User: What chemical problem does this site pose? The target is a helix-turn-helix transcriptional regulator from Bilophila, possibly a single domain of it, and the binder is an antibody Fv.

Target: MNTLVLLINQMGLTPAEAARRTGIAYATVWRHCNGTRAISAEDAVRYERGLGISRHLLRPDLWATPVSSVNAGGHS

Starting binder: VH: QVQLQQPGADLVRPGVSVKLSCKASGYFYNFTALNWVKQRPGQGLEWIGMIKPQFDRTRLSQKFKDKATLTVDKSSSTAYMQLSSPTSEDSAVYYCARFDFYLLIYDYWGQGTLVTVSA VL: DIVLTQSPASLTVSLGQRATISCRASKSAHPGGIYILEWYQQKPGQPPKLLIYRGDFLQSGIPARFSGSGSRTDFTLTINPVEADDVATYYCQQVIKIPWTFGGGTKLEIK

Expert: The binder has to cover greasy side chains, such as the target's Leu6, Met11, Leu51 and Leu57, while accommodating the polar Gln10, the charged Glu17 and exposed backbone at helix ends. Numbering is sequential along each chain, not by an antibody scheme. All structures and outcomes here are computed predictions, with no binding measurements behind them.

User: Take the starting binder as the reference, to be replaced whenever a step improves on it. Heavy-chain Tyr102, in CDR-H3, rests on the target's Ser54 and Pro66. What would you expect from Y102D?

Expert: Expect much weaker binding. The model can no longer place the binder confidently. Aspartate probably offers too little packing surface and brings a negative charge near the target's Glu48.

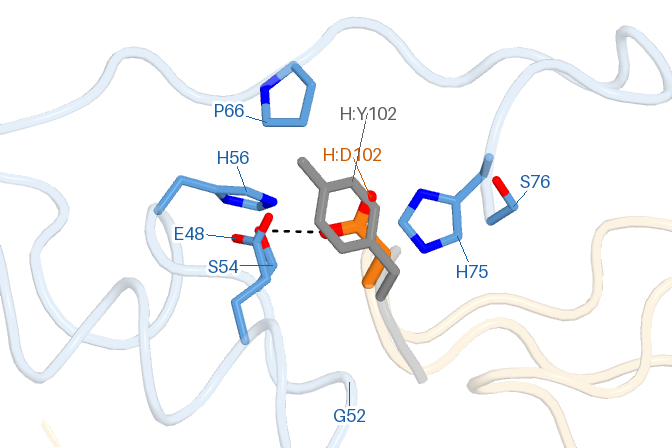
Heavy-chain Y102D near the target's Glu48, Ser54 and Pro66, with the old side chain gray, the new one orange and target residues blue. Here and below, any dashes link polar atoms that lie close in one sampled model; a bond that most other predictions lack is treated as absent in the text.

User: Next is heavy-chain K52A+R57Y with light-chain F57L. Lys52 touches the target's Met11, Arg57 bonds to its Gly12 backbone and Glu17, and Phe57 lies on its Thr65. What does this do to predicted affinity?

Expert: It lowers it. Ala52 and Leu57 make no lasting contact, while Tyr57 trades the salt bridge for contacts with the target's Met11 and Leu13. Heavy-chain Arg59 and light-chain Trp100 also lose hydrogen bonds around the target's Gln10. These polar losses may explain the drop, but no mutation is isolated.

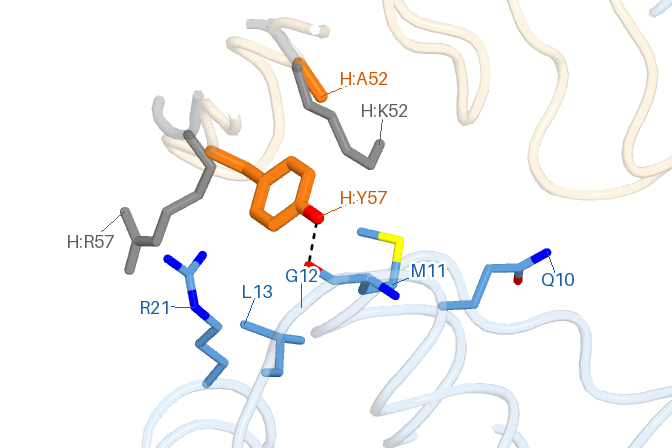
Heavy-chain R57Y+K52A near the target's Met11, Gly12 and Leu13, with the old binder laid onto the new pose.

User: Heavy-chain Arg59 hydrogen-bonds to the backbone of the target's Asn9 and Gln10. Light-chain Gly32 grazes target Thr3, and light-chain Arg54 grazes target His56, Leu57 and Thr65. Should heavy-chain R59M with light-chain G32R+R54I keep, gain or lose binding?

Expert: It is predicted to lose binding. Met59 and Ile54 only brush the target, and Arg32 finds no steady partner. Methionine's side chain cannot donate hydrogen bonds to backbone carbonyls, which makes R59M a plausible, unproven cause.

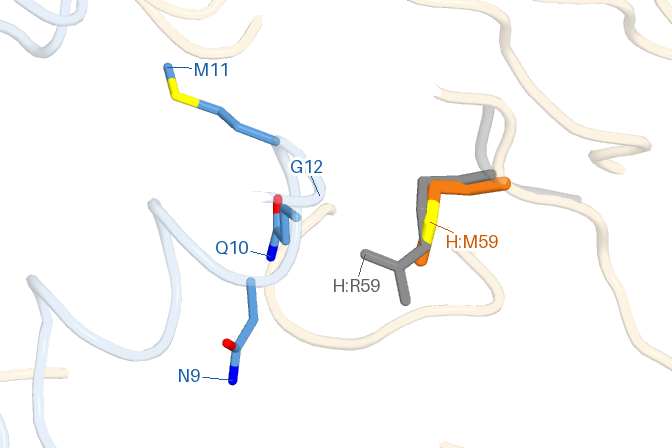
Heavy-chain R59M beside the target's Asn9 and Gln10.

User: Consider heavy-chain R57P+F101Y+Y102L. Arg57 holds the target's Gly12 and Glu17, Phe101 meets its Met11, and Tyr102 its Ser54 and Pro66. True or false: this variant is predicted to bind less tightly than the reference.

Expert: True, by a wide margin, and no reliable pose emerges. Proline cannot form the salt bridge and may distort CDR-H2, but either CDR-H3 mutation could contribute.

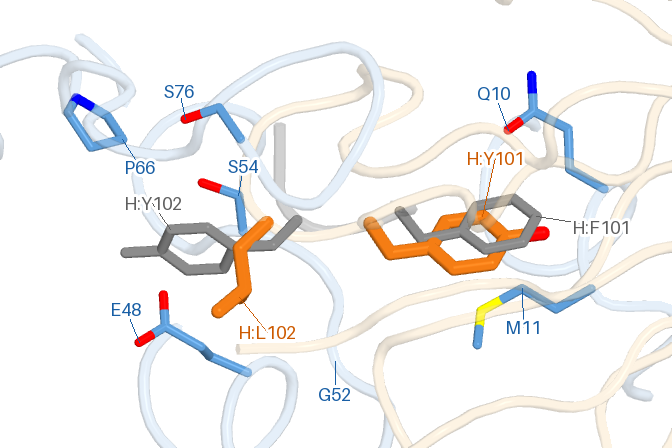
Heavy-chain F101Y+Y102L near the target's Met11, Ser54 and Pro66.

User: Light-chain Pro31, in CDR-L1, sits against the target's Leu6. Would P31V strengthen the grip?

Expert: Yes, it strengthens predicted binding and becomes the reference. Val31 keeps that contact and also reaches the target's Thr3. A branched nonpolar side chain seems to cover the start of this helix better than the proline ring.

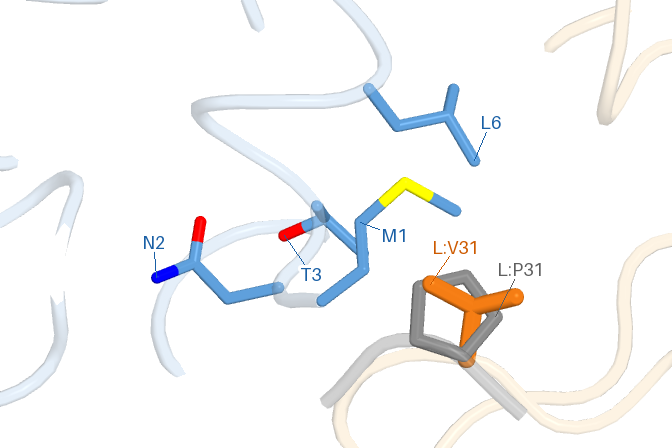
Light-chain P31V beside the target's Thr3 and Leu6.

User: In CDR-H2, Lys52 touches the target's Met11, Gln54 skims its Arg21 and Gly50, and Arg57 engages its Gly12 and Glu17. How does heavy-chain K52N+Q54R+R57K compare with the reference?

Expert: It outperforms the reference in predicted affinity and takes its place. Lys57 keeps the salt bridge and backbone bond while also touching the target's Met11. Asn52 has no steady contact, and Arg54 stays peripheral. Retaining the positive charge probably helps, but these contacts neither explain the gain clearly nor single out a mutation.

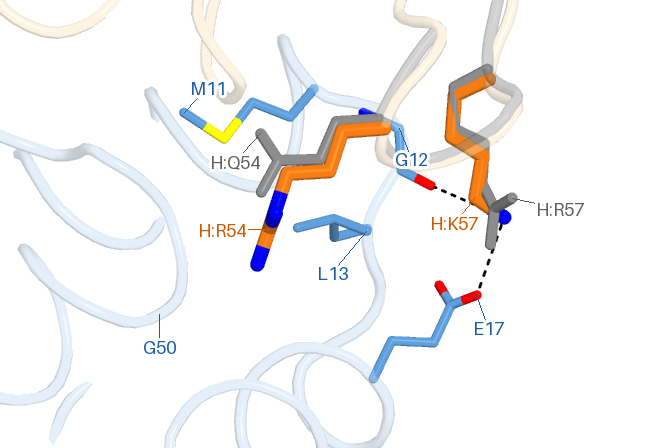
Heavy-chain R57K+Q54R near the target's Met11, Gly12, Glu17 and Gly50.

User: Light-chain Gly32 only brushes the target's Thr3 and Pro60. What would you expect from G32D?

Expert: Expect roughly unchanged binding, so the reference stays. Asp32 touches the target's Asn2 and hydrogen-bonds to its Thr3. Such bonds may merely replace those that both partners made with water.

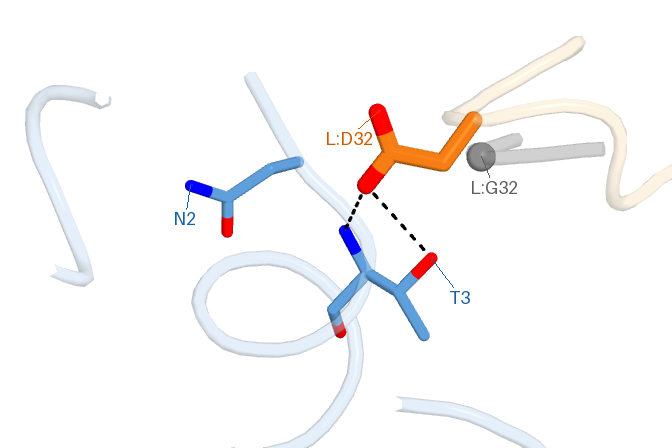
Light-chain G32D beside the target's Asn2 and Thr3.

User: Light-chain Lys97, in CDR-L3, hardly reaches the target's Gln10. What does K97Q do to affinity?

Expert: It leaves predicted affinity about the same. Gln97 is equally marginal, which suggests the charge here matters little.

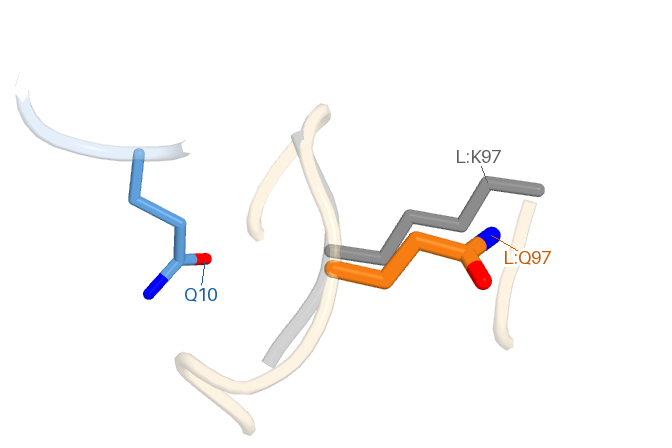
Light-chain K97Q near the target's Gln10.

User: Its neighbour, light-chain Ile98, packs against the target's Gln10. Is I98R expected to keep, gain or lose binding?

Expert: It is likely to lose binding. Arg98 hydrogen-bonds to the target's Asn9, but heavy-chain Arg59 lets go of the Asn9 and Gln10 backbone. The arginines appear to compete for one spot, and the original packing is lost too.

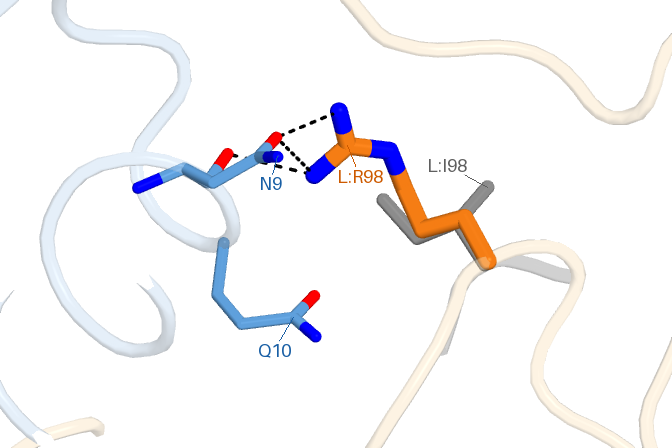
Light-chain I98R beside the target's Asn9 and Gln10.

User: Now take heavy-chain Y29K+F55I+K57Y. Tyr29 touches the target's His75, Phe55 nestles among its Met11, Leu13, Arg21 and Leu51, and Lys57 holds its Gly12 and Glu17. True or false: predicted binding is weaker than the reference's.

Expert: True. The pose shifts, and Lys29 scarcely meets the target. Ile55 bonds through its backbone to target Arg21 but packs only on Leu51. Tyr57 covers target Met11 and Leu13 without a salt bridge, and heavy-chain Arg59 loses its bond to target Asn9. Poorer filling and the missing charge pair could both contribute.

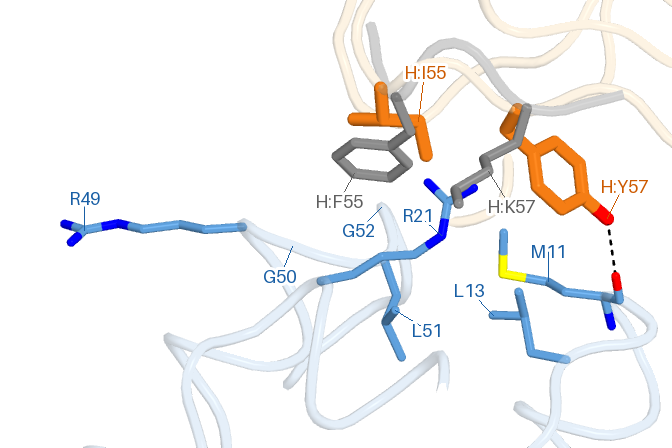
Heavy-chain F55I+K57Y near the target's Met11, Leu13, Arg21 and Leu51, with the old binder laid onto the new pose.

User: Light-chain Arg54, in CDR-L2, leans on the target's Thr65. Would R54K tighten the grip?

Expert: No, predicted binding stays roughly where it was. Lys54 makes the same contact, so either long, basic side chain seems adequate.

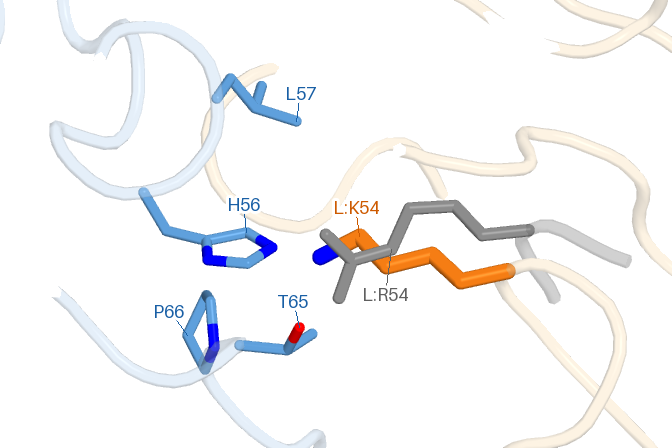
Light-chain R54K near the target's His56 and Thr65.

User: Heavy-chain Tyr102 now lies across the target's Glu48, Ser54 and Pro66. How does Y102M compare with the reference?

Expert: It matches the reference closely in predicted affinity and is not carried forward. Met102 keeps target Glu48 and Ser54, and exchanges Pro66 for Gly52. A long, uncharged side chain apparently can stand in for the ring where aspartate cannot.

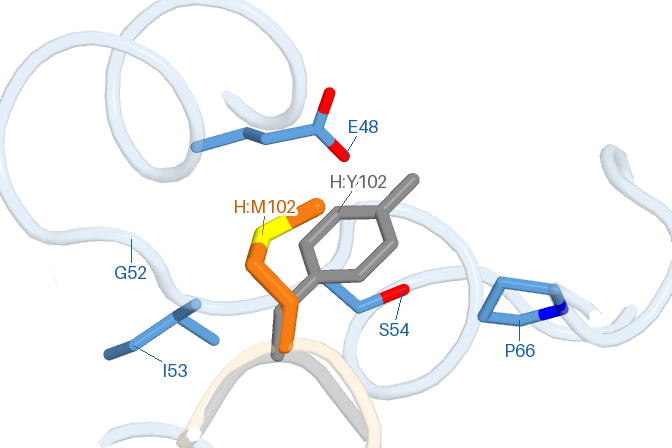
Heavy-chain Y102M among the target's Glu48, Gly52, Ser54 and Pro66.

User: Light-chain Val31 covers the target's Thr3 and Leu6. What would you expect from V31I?

Expert: Expect much the same binding, so valine stays. Ile31 keeps target Thr3 but not Leu6. Reaching Thr3 may be the advantage that both have over proline.

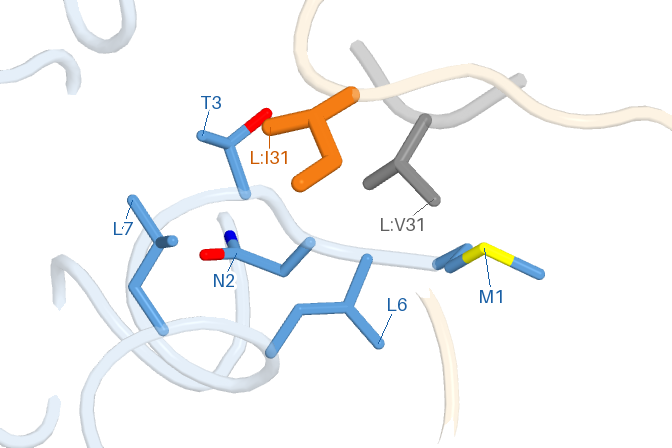
Light-chain V31I near the target's Thr3 and Leu6.

User: Heavy-chain Tyr108, at the end of CDR-H3, has no steady target contact. What does Y108L do to affinity?

Expert: The prediction is essentially unchanged. Leu108 makes no lasting contact either, so this position probably contributes little to the interface.

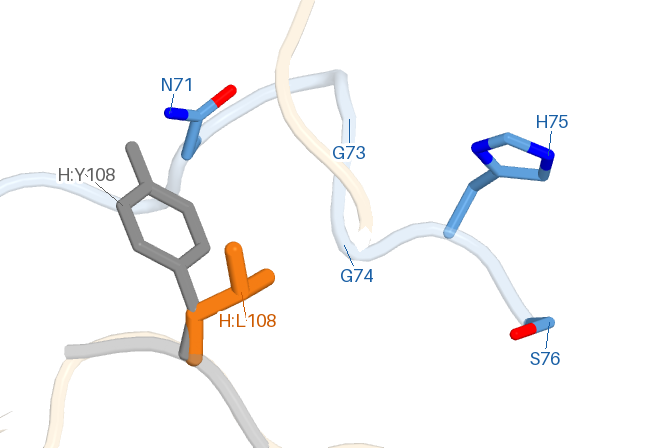
Heavy-chain Y108L with the target's Asn71, His75 and Ser76.

User: Heavy-chain Phe55 sits among the target's Met11, Leu13, Arg21 and Leu51, and heavy-chain Arg59 bonds to its Asn9 and Gln10. Light-chain Ser60 touches its Ser69. Should heavy-chain F55Y+R59N with light-chain S60T keep, gain or lose binding?

Expert: The model expects a loss. Tyr55 gives up target Leu51, Asn59 bonds only to target Gln10, and heavy-chain Lys57 loses its bond to target Gly12. Thr60 picks up Ser68 and Ala72 in the target's tail. The CDR-H2 losses may outweigh those gains, though the mutations cannot be separated.

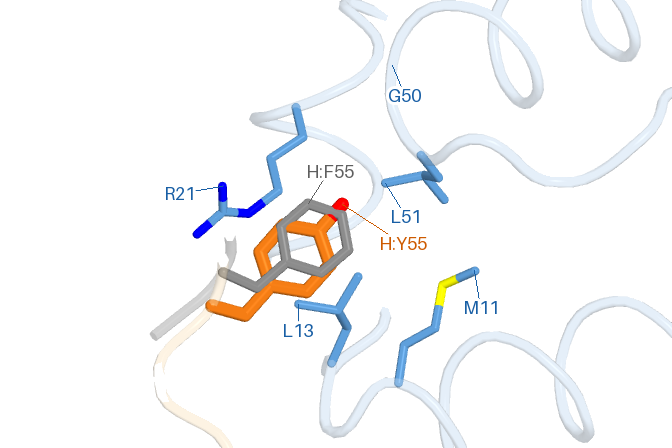
Heavy-chain F55Y among the target's Met11, Leu13, Arg21 and Leu51.

User: Heavy-chain Phe31, in CDR-H1, presses on the target's Gly50, Leu51 and Gly52. True or false: F31G is predicted to bind less tightly than the reference.

Expert: False; it is predicted to bind more tightly and becomes the reference. Gly31 forms a backbone-to-backbone hydrogen bond with target Leu51. Heavy-chain Asn30 and Tyr102 gain bonds to the backbone of target Gly50 and Gly52, respectively, although heavy-chain Lys57 loses its bond to target Gly12. Removing the ring probably lets the loops approach backbone that it had screened.

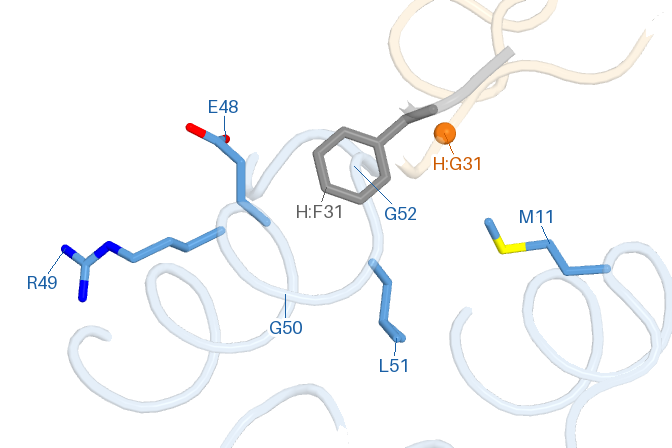
Heavy-chain F31G beside the target's Gly50, Leu51 and Gly52.

User: Light-chain Ala29 makes no steady contact, Val95 bonds through its backbone to the target's Gln10, and Ile98 packs against that glutamine. Would light-chain A29L+V95T+I98F strengthen the grip?

Expert: No, it weakens the predicted grip. Leu29 stays out of contact, and Thr95 and Phe98 keep their predecessors' contacts. However, the pose shifts, and heavy-chain Asn30 and Gly31 lose their bonds to the target's Gly50 and Leu51, which heavy-chain Arg54 takes over. Added bulk may tilt the binder, but the local contacts do not show the cause.

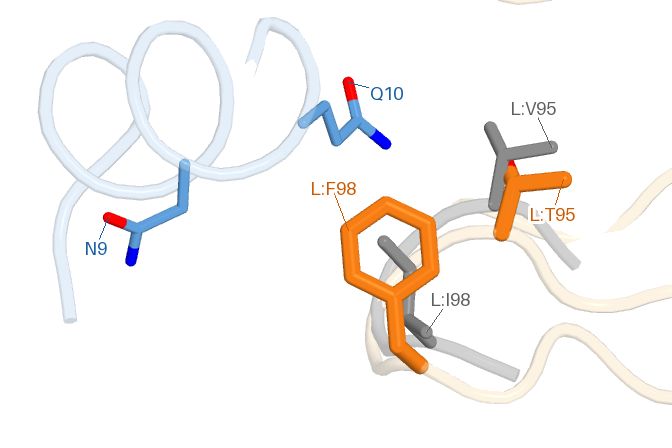
Light-chain I98F+V95T beside the target's Asn9 and Gln10.

User: Which design comes out best overall?

Expert: The one carrying light-chain P31V and heavy-chain F31G+K52N+Q54R+R57K. It is predicted to bind far better than the starting binder, with a confidently modelled interface.

Final binder: VH: QVQLQQPGADLVRPGVSVKLSCKASGYFYNGTALNWVKQRPGQGLEWIGMINPRFDKTRLSQKFKDKATLTVDKSSSTAYMQLSSPTSEDSAVYYCARFDFYLLIYDYWGQGTLVTVSA VL: DIVLTQSPASLTVSLGQRATISCRASKSAHVGGIYILEWYQQKPGQPPKLLIYRGDFLQSGIPARFSGSGSRTDFTLTINPVEADDVATYYCQQVIKIPWTFGGGTKLEIK

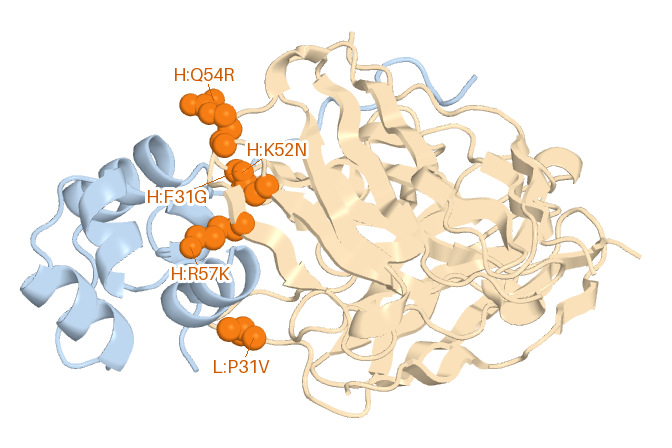
The whole final complex, with the target pale blue, the binder pale orange and side chains that differ from the start as orange spheres.

User: So what does this target want from a binder?

Expert: On the heavy chain, the predictions favor glycine at 31, allowing close approach to the target's backbone from Gly50 to Gly52, and a large uncharged residue, tyrosine or methionine, at 102. They also favor Phe55 in the patch around target Met11, a positive charge at 57 facing target Glu17, and Arg59 on the backbone of target Asn9 and Gln10. Those CDR-H2 preferences rest mainly on combined mutations and are less certain.

On the light chain, they favor valine or isoleucine at 31 against target Thr3, and Ile98 against target Gln10, which Trp100 and the CDR-L3 backbone also hold. Nonpolar contacts from heavy-chain Leu103 and Leu104 to the target's Pro66 and Leu57 persist, though neither position is varied.

The predictions argue against aspartate at heavy-chain 102, arginine at light-chain 98, and combinations that remove the Glu17 salt bridge or loosen heavy-chain Arg59. Extra hydrogen bonds at the rim do not by themselves improve predicted binding.